Client: What is the target, and where does the binder sit on it?

Consultant: It is a bacterial protein of the TIGR04076 family, possibly a single domain of it. The site takes in a helix, the loop that follows, part of a strand and the amino terminus.

Client: Here is the target sequence: MNAKVKITVLKRLVHKEFLEKFAESVWPPCERLSENQEFISENVNMPDGFCSWAWTDIQKYVMTLARGGNFRGTKPGLFITCCTDGYRPVIFKLERINGS

And here is the starting design, a 94-residue minibinder: SYNEMGYDFDYYGMMLANMIMPMLFEMGVESEKQKKQILKLIAKFMKSSKKGKEKVAKEIADKMAKVFKENEIDMSEEGVKLMAMDFLSLFMNR

Modelled complex:
């Protein structure tokens, strides 16, 4: 199977407490991605315009979904995950979609 | 850690093992025996030459497909093998 995977930006979080305690300045939510922005991964490739940092975090889930795999505890064809920015994580929905 | 269990992994071997093994659990492979069988093949893959890695990668893909079928995981044999090759391809030159 070689399905397409839709990546949706669900939330851009900010851990204000950690910024106040540990960061040298105040940072906004992630500036690379916008909430509700959608990307399509084809052939298990990073979509144009996606964040390469986040891609390294989520690629293994994209590979699994694209090949027809599912995860326990969530609906088939679906996975919720995030990037590893500890101050400003971005939450993603990954969806296997029809694509030949 | 896998090295505390007697597997002799370098940095990249630990990365591959830590990627594949939790994914197996999350996809429904719970048998420690089956997980150990796959882990042994990962160790063999990491120790192999570049050409040997291609052969062991096929062994891993075939084993994963068998394990997934035995666990009745709703995933085609072809899909399992392709997914295995996707993961392993990241480490072919290591």
């Amino acid at each position: 199977m070689n399905a397409k995977v839709k990546i949706t930006v669900l939330k851009r979080l900010v851990h204000k407490e950690f910024l106040e305690k540990f960061a040298e300045s105040v940072w906004p939510p992630c500036e690379r991605l916008s909430e509700n922005q959608e990307f399509i991964s084809e052939n298990v490739n990073m979509p144009d315009g996606f964040c390469s940092w986040a891609w390294t975090d989520i690629q293994k889930y994209v590979m699994t979904l694209a090949r027809g795999g599912n995860f326990r505890g969530t609906k088939p064809g679906l996975f919720i995950t995030c990037c590893t920015d500890g101050y400003r994580p971005v939450i993603f929905k990954l969806e296997r979609i029809n694509g030949s | 850690s896998y090295n505390e269990m007697g597997y002799d992994f370098d940095y990249y071997g630990m990365m591959l093992a830590n990627m594949i093994m939790p994914m197996l659990f999350e996809m429904g492979v719970e048998s420690e025996k089956q997980k150990k069988q796959i882990l042994k093949l990962i160790a063999k893959f990491m120790k192999s030459s570049k050409k040997g890695k291609e052969k062991v990668a096929k062994e891993i893909a075939d084993k994963m497909a068998k394990v997934f079928k035995e666990n009745e995981i709703d995933m085609s044999e072809e899909g399992v093998k392709l997914m295995a090759m996707d993961f392993l391809s990241l480490f072919m030159n290591r």

How do they meet?

Consultant: All structures and binding outcomes here are computed, not measured. The binder's first and fourth helices and nearby loops face the target's helical K60, Y61, M63, T64 and R67, and its loop from G68 to R72.

Client: What happens with G to N at position 79, in the binder's fourth helix? The glycine only grazes the target's M1 and R67.

Consultant: The modelled interface improves, and this variant becomes the working design. N79 hydrogen bonds to the backbone of the target's M1, probably supplying a polar link that glycine has no side chain to make.

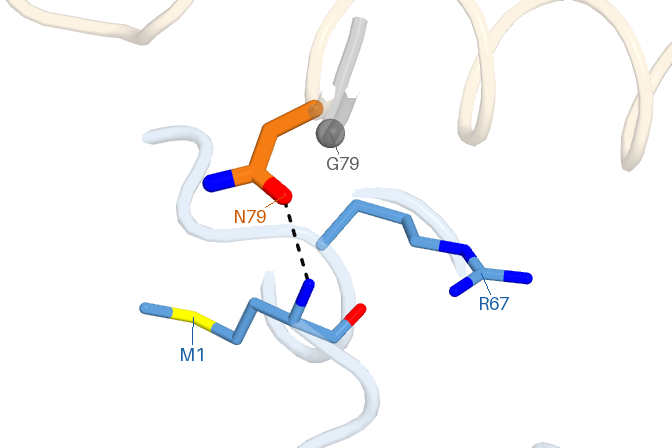
G to N at binder position 79 near the target's M1 and R67, with the old side chain gray, the new one orange and target residues blue. Dashes in these pictures mark polar contacts in a single prediction; some don't hold up in repeat predictions, and the text doesn't count them.

Client: And M to F at position 23? This first-helix methionine lies against the target's K60, Y61, T64 and F71.

Consultant: That is computed to be strongly unfavorable, so M23 stays. No reliable bound arrangement emerges, leaving no contacts to read. Perhaps a rigid ring cannot fit where a flexible chain bends among several neighbors.

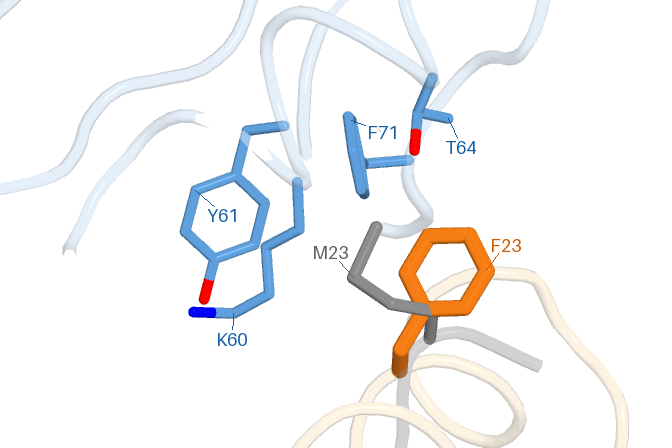
M to F at binder position 23, with the target's K60, Y61, T64 and F71.

Client: In the fourth helix, F87 rests on the target's K60 and M63. What about F to S at position 87?

Consultant: The modelled interface deteriorates, and the change is dropped. Serine hardly reaches M63 and loses K60, so it seems too small to cover this greasy patch.

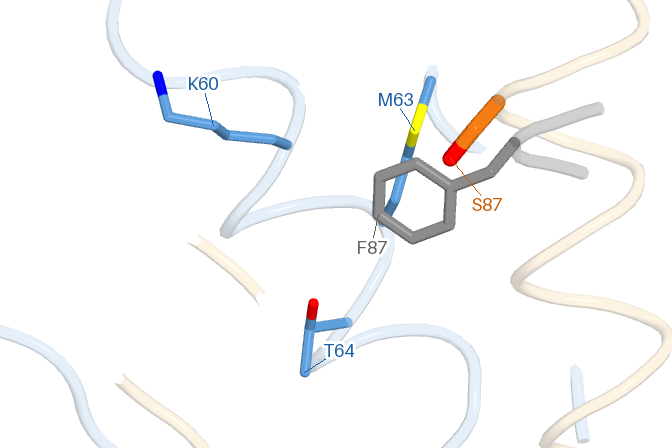
F to S at binder position 87, with the target's K60, M63 and T64.

Client: How does F to M at position 87 fare against those same two residues?

Consultant: The prediction is essentially unchanged, and the working design keeps F87. Methionine maintains both contacts, suggesting that nonpolar bulk matters more here than an aromatic ring.

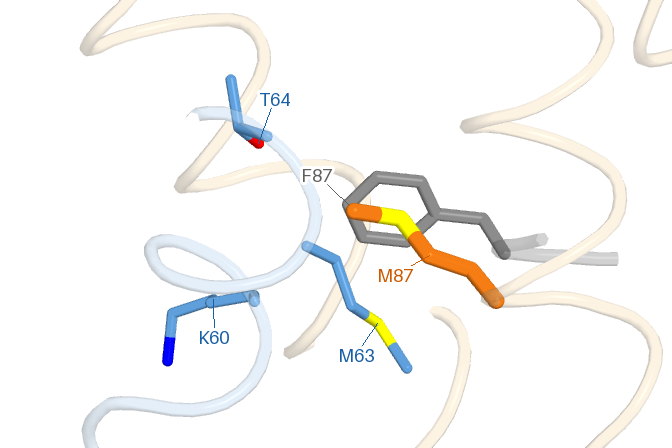
F to M at binder position 87, with the target's K60, M63 and T64.

Client: Take M to D at position 75, a binder loop residue lying across the target's R67, G68 and G69.

Consultant: The modelled interface deteriorates sharply, so methionine remains. Aspartate only skims all three, and the binder's N79 loses its hydrogen bond. Despite the nearby arginine, this surface apparently suits a long nonpolar chain better than a short acid, which is costly to strip of water.

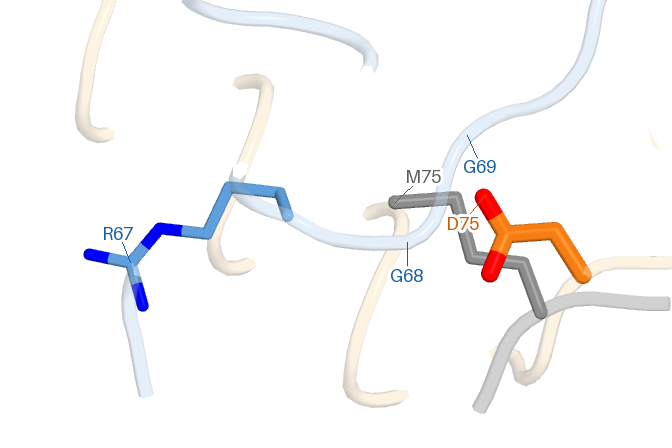
M to D at binder position 75, with the target's R67, G68 and G69.

Client: The binder's D86, in the fourth helix, forms a salt bridge with the target's R67. What does D to N at position 86 do?

Consultant: It is computed to be unfavorable and is not kept. Asparagine hydrogen bonds to the target's N2 and M63 backbone and rests against M63, but the salt bridge goes, as does the bond from the binder's N79. The new neutral contacts apparently cannot replace the charge pair.

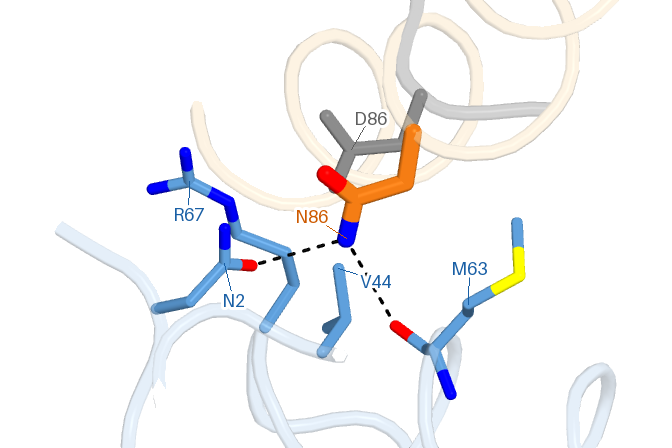
D to N at binder position 86, with the target's N2, V44, M63 and R67.

Client: What about N to D at position 79, where the asparagine bonds to the backbone of the target's M1?

Consultant: The modelled interface holds about level, and N79 stays. Aspartate preserves the hydrogen bond and also leans on M1, so either small polar side chain seems to serve.

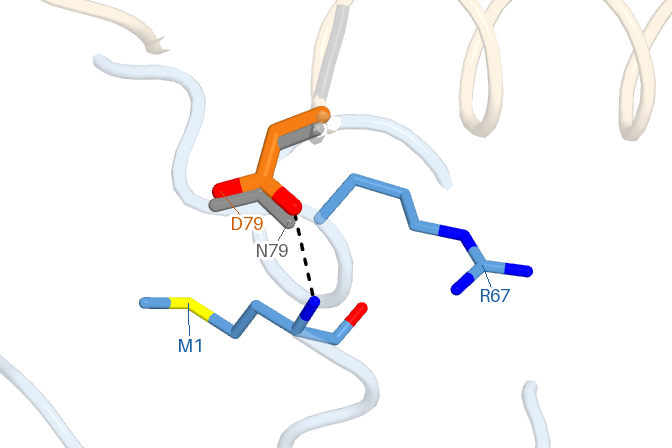
N to D at binder position 79, with the target's M1 and R67.

Client: Consider F to D at position 25, in the first helix. F25 lies against the target's R72 and hydrogen bonds to it through its own backbone.

Consultant: That is computed to be roughly neutral, leaving F25 in place. The backbone bond survives, and a salt bridge to R72 replaces the ring's packing, plausibly an even trade.

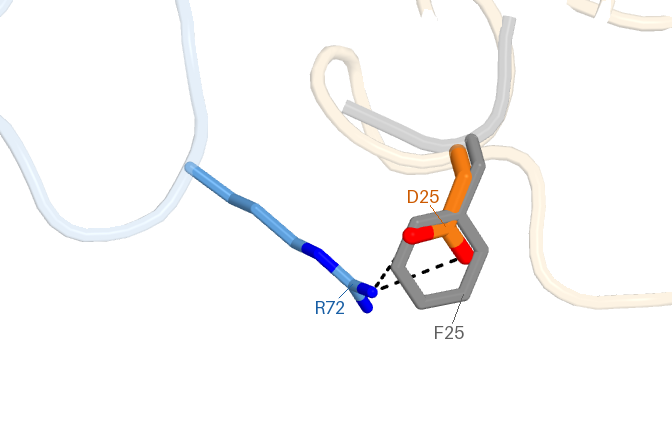
F to D at binder position 25, with the target's R72.

Client: The binder's loop residue E30 also touches R72, forming a salt bridge. How does E to L at position 30 turn out?

Consultant: The modelled interface deteriorates, so glutamate is retained. Leucine scarcely contacts the arginine, and the binder's N79 bond is lost too. Removing the charge pair is the likely cost.

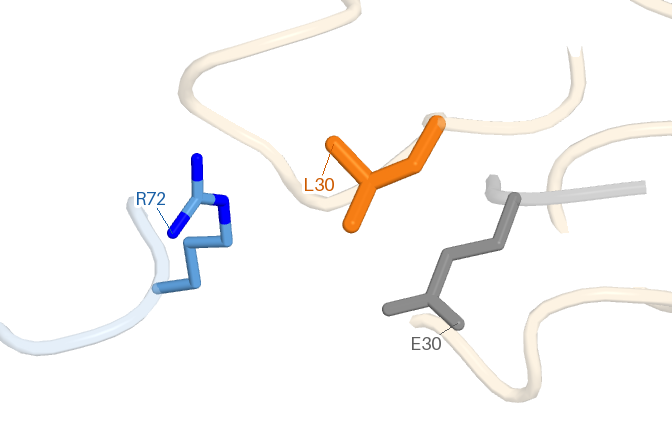
E to L at binder position 30, with the target's R72.

Client: And D to G at position 86, the aspartate paired with the target's R67?

Consultant: The change is computed to be highly unfavorable and is discarded. The binder has no dependable placement on the target. Glycine cannot make the salt bridge and may also loosen the helix.

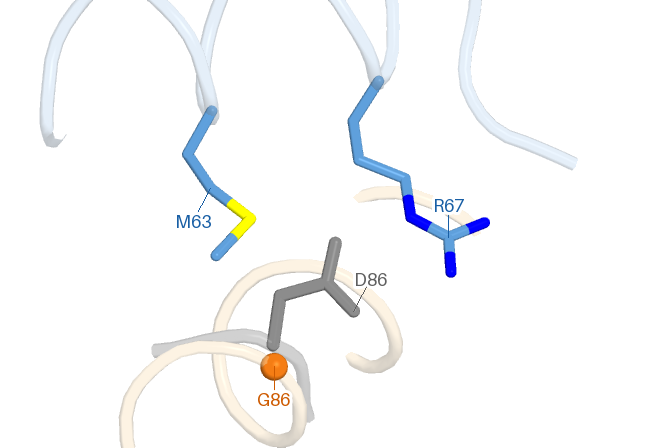
D to G at binder position 86, with the target's M63 and R67.

Client: What of M to A at position 27? This first-helix residue contacts the target's T64, G69 and F71.

Consultant: The prediction barely moves, and the working design keeps M27. Alanine just brushes the target's N70, F71 and R72, and the binder's N79 bond disappears. New contacts from the binder's P22 and E26 might compensate, but they also appear in variants that fare worse, so the explanation is uncertain.

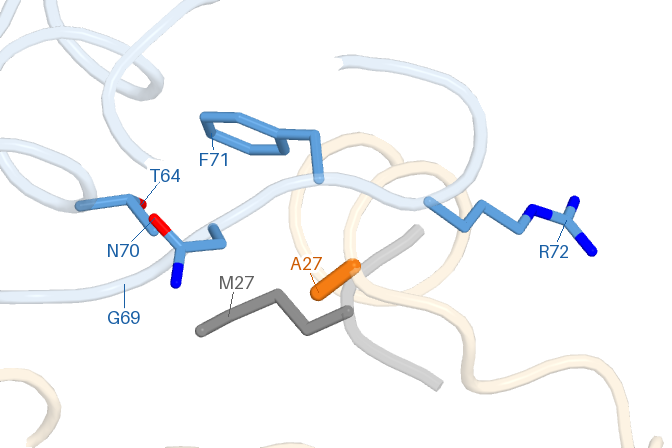
M to A at binder position 27, with the target's T64, G69, N70, F71 and R72.

Client: Suppose we take F to K at position 87, where the ring covers the target's K60 and M63.

Consultant: The modelled interface deteriorates, and F87 stays. Lysine touches M63 and hydrogen bonds to the target's T64, but leaves K60. A positive charge near K60 is probably a poor substitute for nonpolar cover.

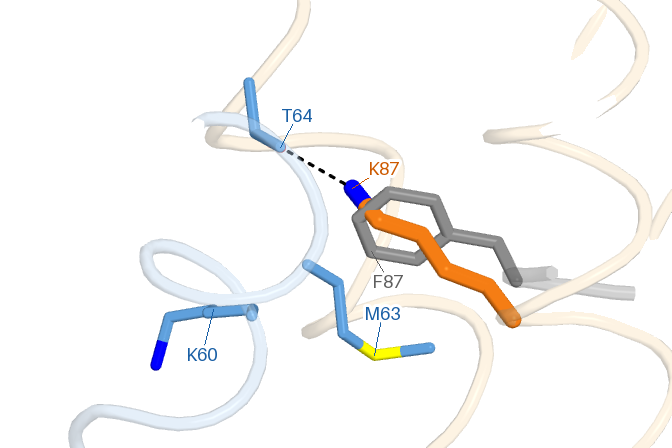
F to K at binder position 87, with the target's K60, M63 and T64.

Client: The binder's G28, in the loop after the first helix, is only just in contact with the target's R72. What about G to A at position 28?

Consultant: That is computed to be very unfavorable, so glycine remains. Alanine presses against R72, while the binder's E30 stops packing there and its N79 bond is lost. Even a methyl group may crowd the arginine or strain a turn that needs glycine's flexibility.

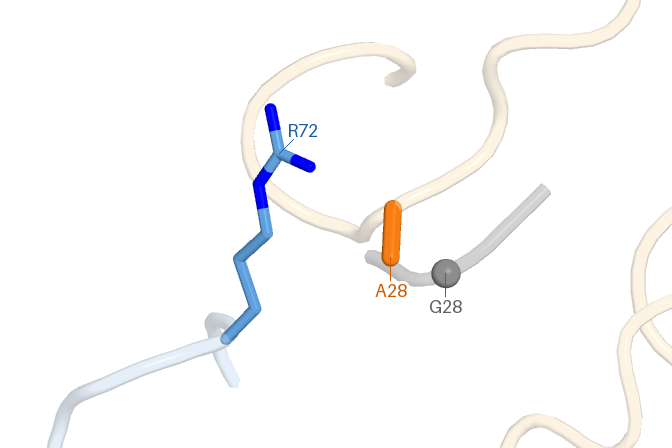
G to A at binder position 28, with the target's R72.

Client: How about E to A at position 26, in the first helix? E26 rests on the target's F71 and shares a backbone-to-backbone hydrogen bond with R72.

Consultant: This one is computed to be favorable, and A26 joins N79 in the working design. Both contacts persist, so they do not explain the gain. Alanine may stabilize the helix or avoid burying a charge beside an aromatic ring.

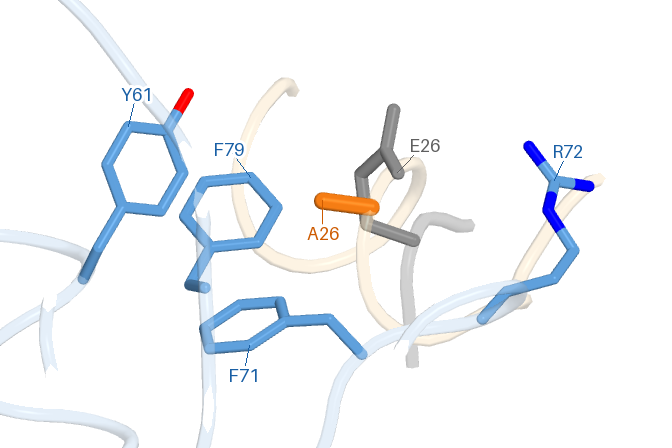
E to A at binder position 26, with the target's Y61, F71, R72 and F79.

Client: What does D to I at position 86 do, given the aspartate's salt bridge to the target's R67?

Consultant: The modelled interface deteriorates severely, and D86 is kept. No trustworthy complex is predicted. Like asparagine and glycine, isoleucine lacks the negative charge, and it cannot offer asparagine's side-chain hydrogen bonds either, which may explain its steeper fall.

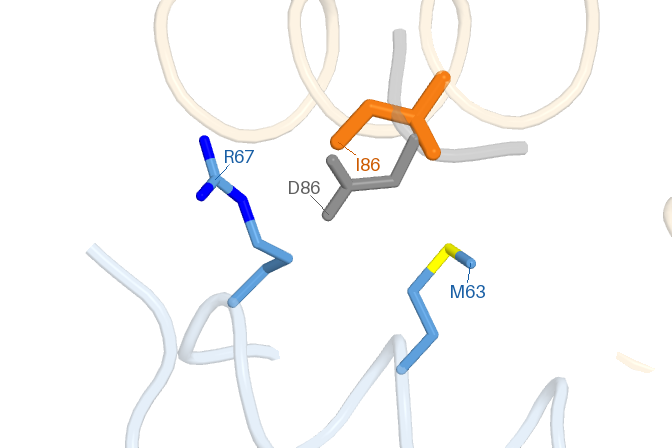
D to I at binder position 86, with the target's M63 and R67.

Client: And G to E at position 28, the glycine that grazes the target's R72?

Consultant: It is computed to be strongly unfavorable, and G28 stays. Glutamate lies against R72 without forming a salt bridge, and the binder's E30 again loses its packing there. Since alanine does likewise, the trouble is probably having a side chain at all.

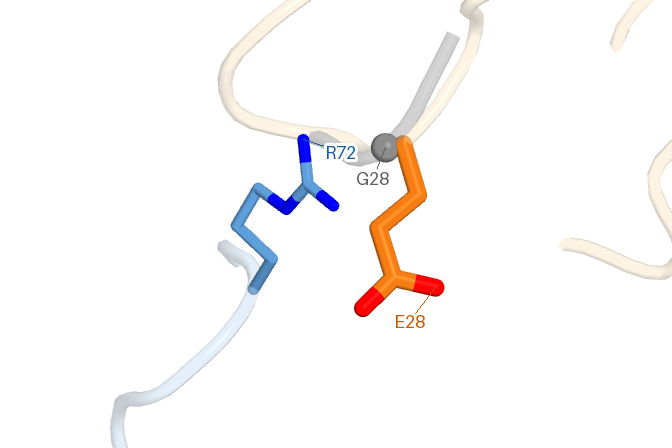
G to E at binder position 28, with the target's R72.

Client: The binder's P22, in the first helix, makes only glancing contact with the target's K60 and Y61. What about P to D at position 22?

Consultant: The modelled interface improves, and the working design takes on D22. Aspartate packs against K60 and forms a salt bridge with it, while the binder's A26 gains contact with Y61. The charge pair is the likely benefit.

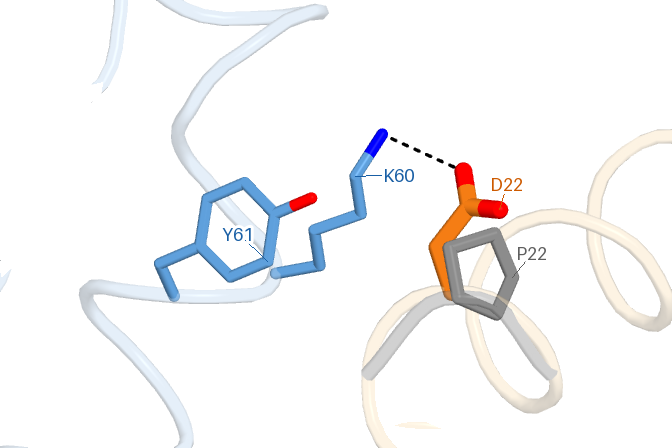
P to D at binder position 22, with the target's K60 and Y61.

Client: What happens with M to Q at position 83? This fourth-helix methionine sits against the target's T64 and R67.

Consultant: That is computed to be unfavorable, so M83 remains. Glutamine keeps both contacts and hydrogen bonds to T64, but the binder's M23 loses T64, M75 loses G68 and N79 loses its bond. A polar amide may unsettle this methionine-rich region.

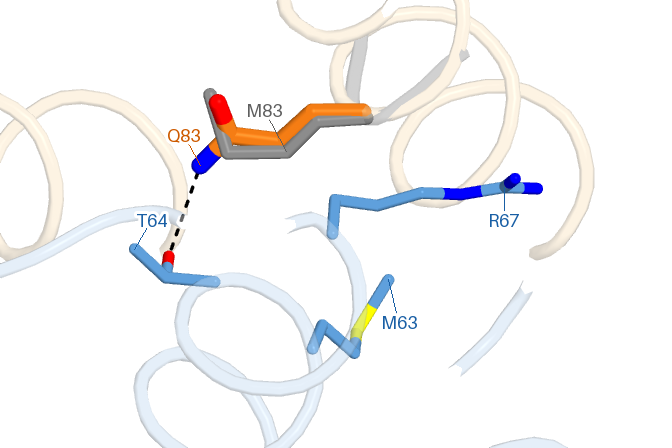
M to Q at binder position 83, with the target's M63, T64 and R67.

Client: And D to L at position 22, where the aspartate touches and pairs with the target's K60?

Consultant: The modelled interface deteriorates greatly, and D22 stays. Leucine still touches K60, but the salt bridge and the binder's A26 contact with Y61 vanish, even as M23 gains contacts. This suggests aspartate's advantage lies in its charge, beyond simply replacing proline.

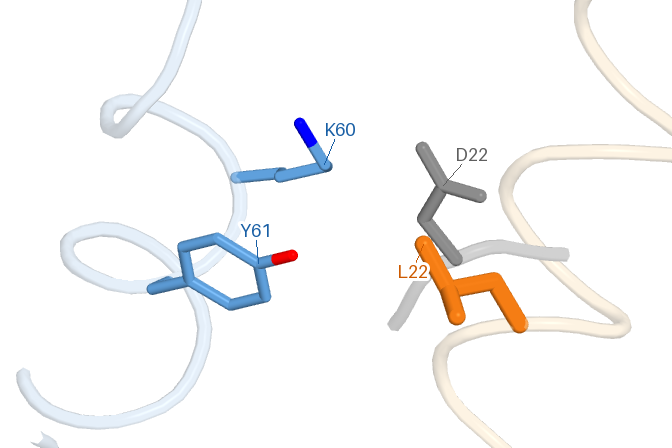
D to L at binder position 22, with the target's K60 and Y61.

Client: Which design comes out best overall?

Consultant: The one combining G to N at position 79, E to A at position 26 and P to D at position 22. Its interface is confidently predicted and computed to be far more favorable than the starting one.

Its sequence is: SYNEMGYDFDYYGMMLANMIMDMLFAMGVESEKQKKQILKLIAKFMKSSKKGKEKVAKEIADKMAKVFKENEIDMSEENVKLMAMDFLSLFMNR

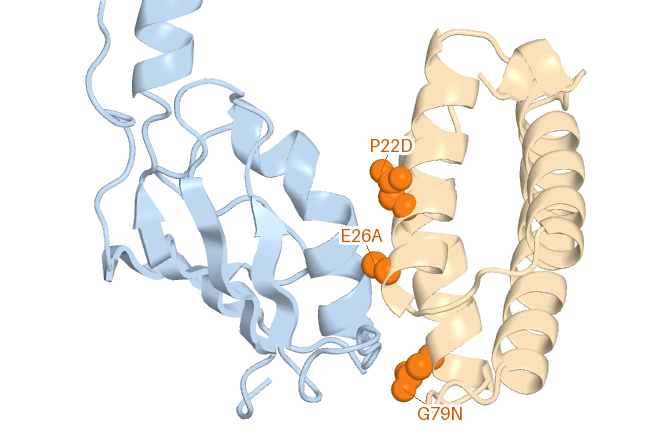
The whole final complex, with the target pale blue, the binder pale orange and side chains that differ from the start as orange spheres.

Client: So what does this target want from a binder?

Consultant: The predictions favor nonpolar packing bordered by acids: binder D22 meets the target's K60, E30 meets R72, and D86 meets R67. They favor methionine at binder positions 23, 75 and 83, and phenylalanine or methionine at 87, covering the target's helix and adjoining loop. Alanine suits 26, whose backbone bonds to R72, and asparagine or aspartate suits 79, beside the target's M1. Positions 25 and 27 look more tolerant.

They disfavor removing those three acids, phenylalanine at 23, the polar replacements tried at 75, 83 and 87, and adding a side chain to G28.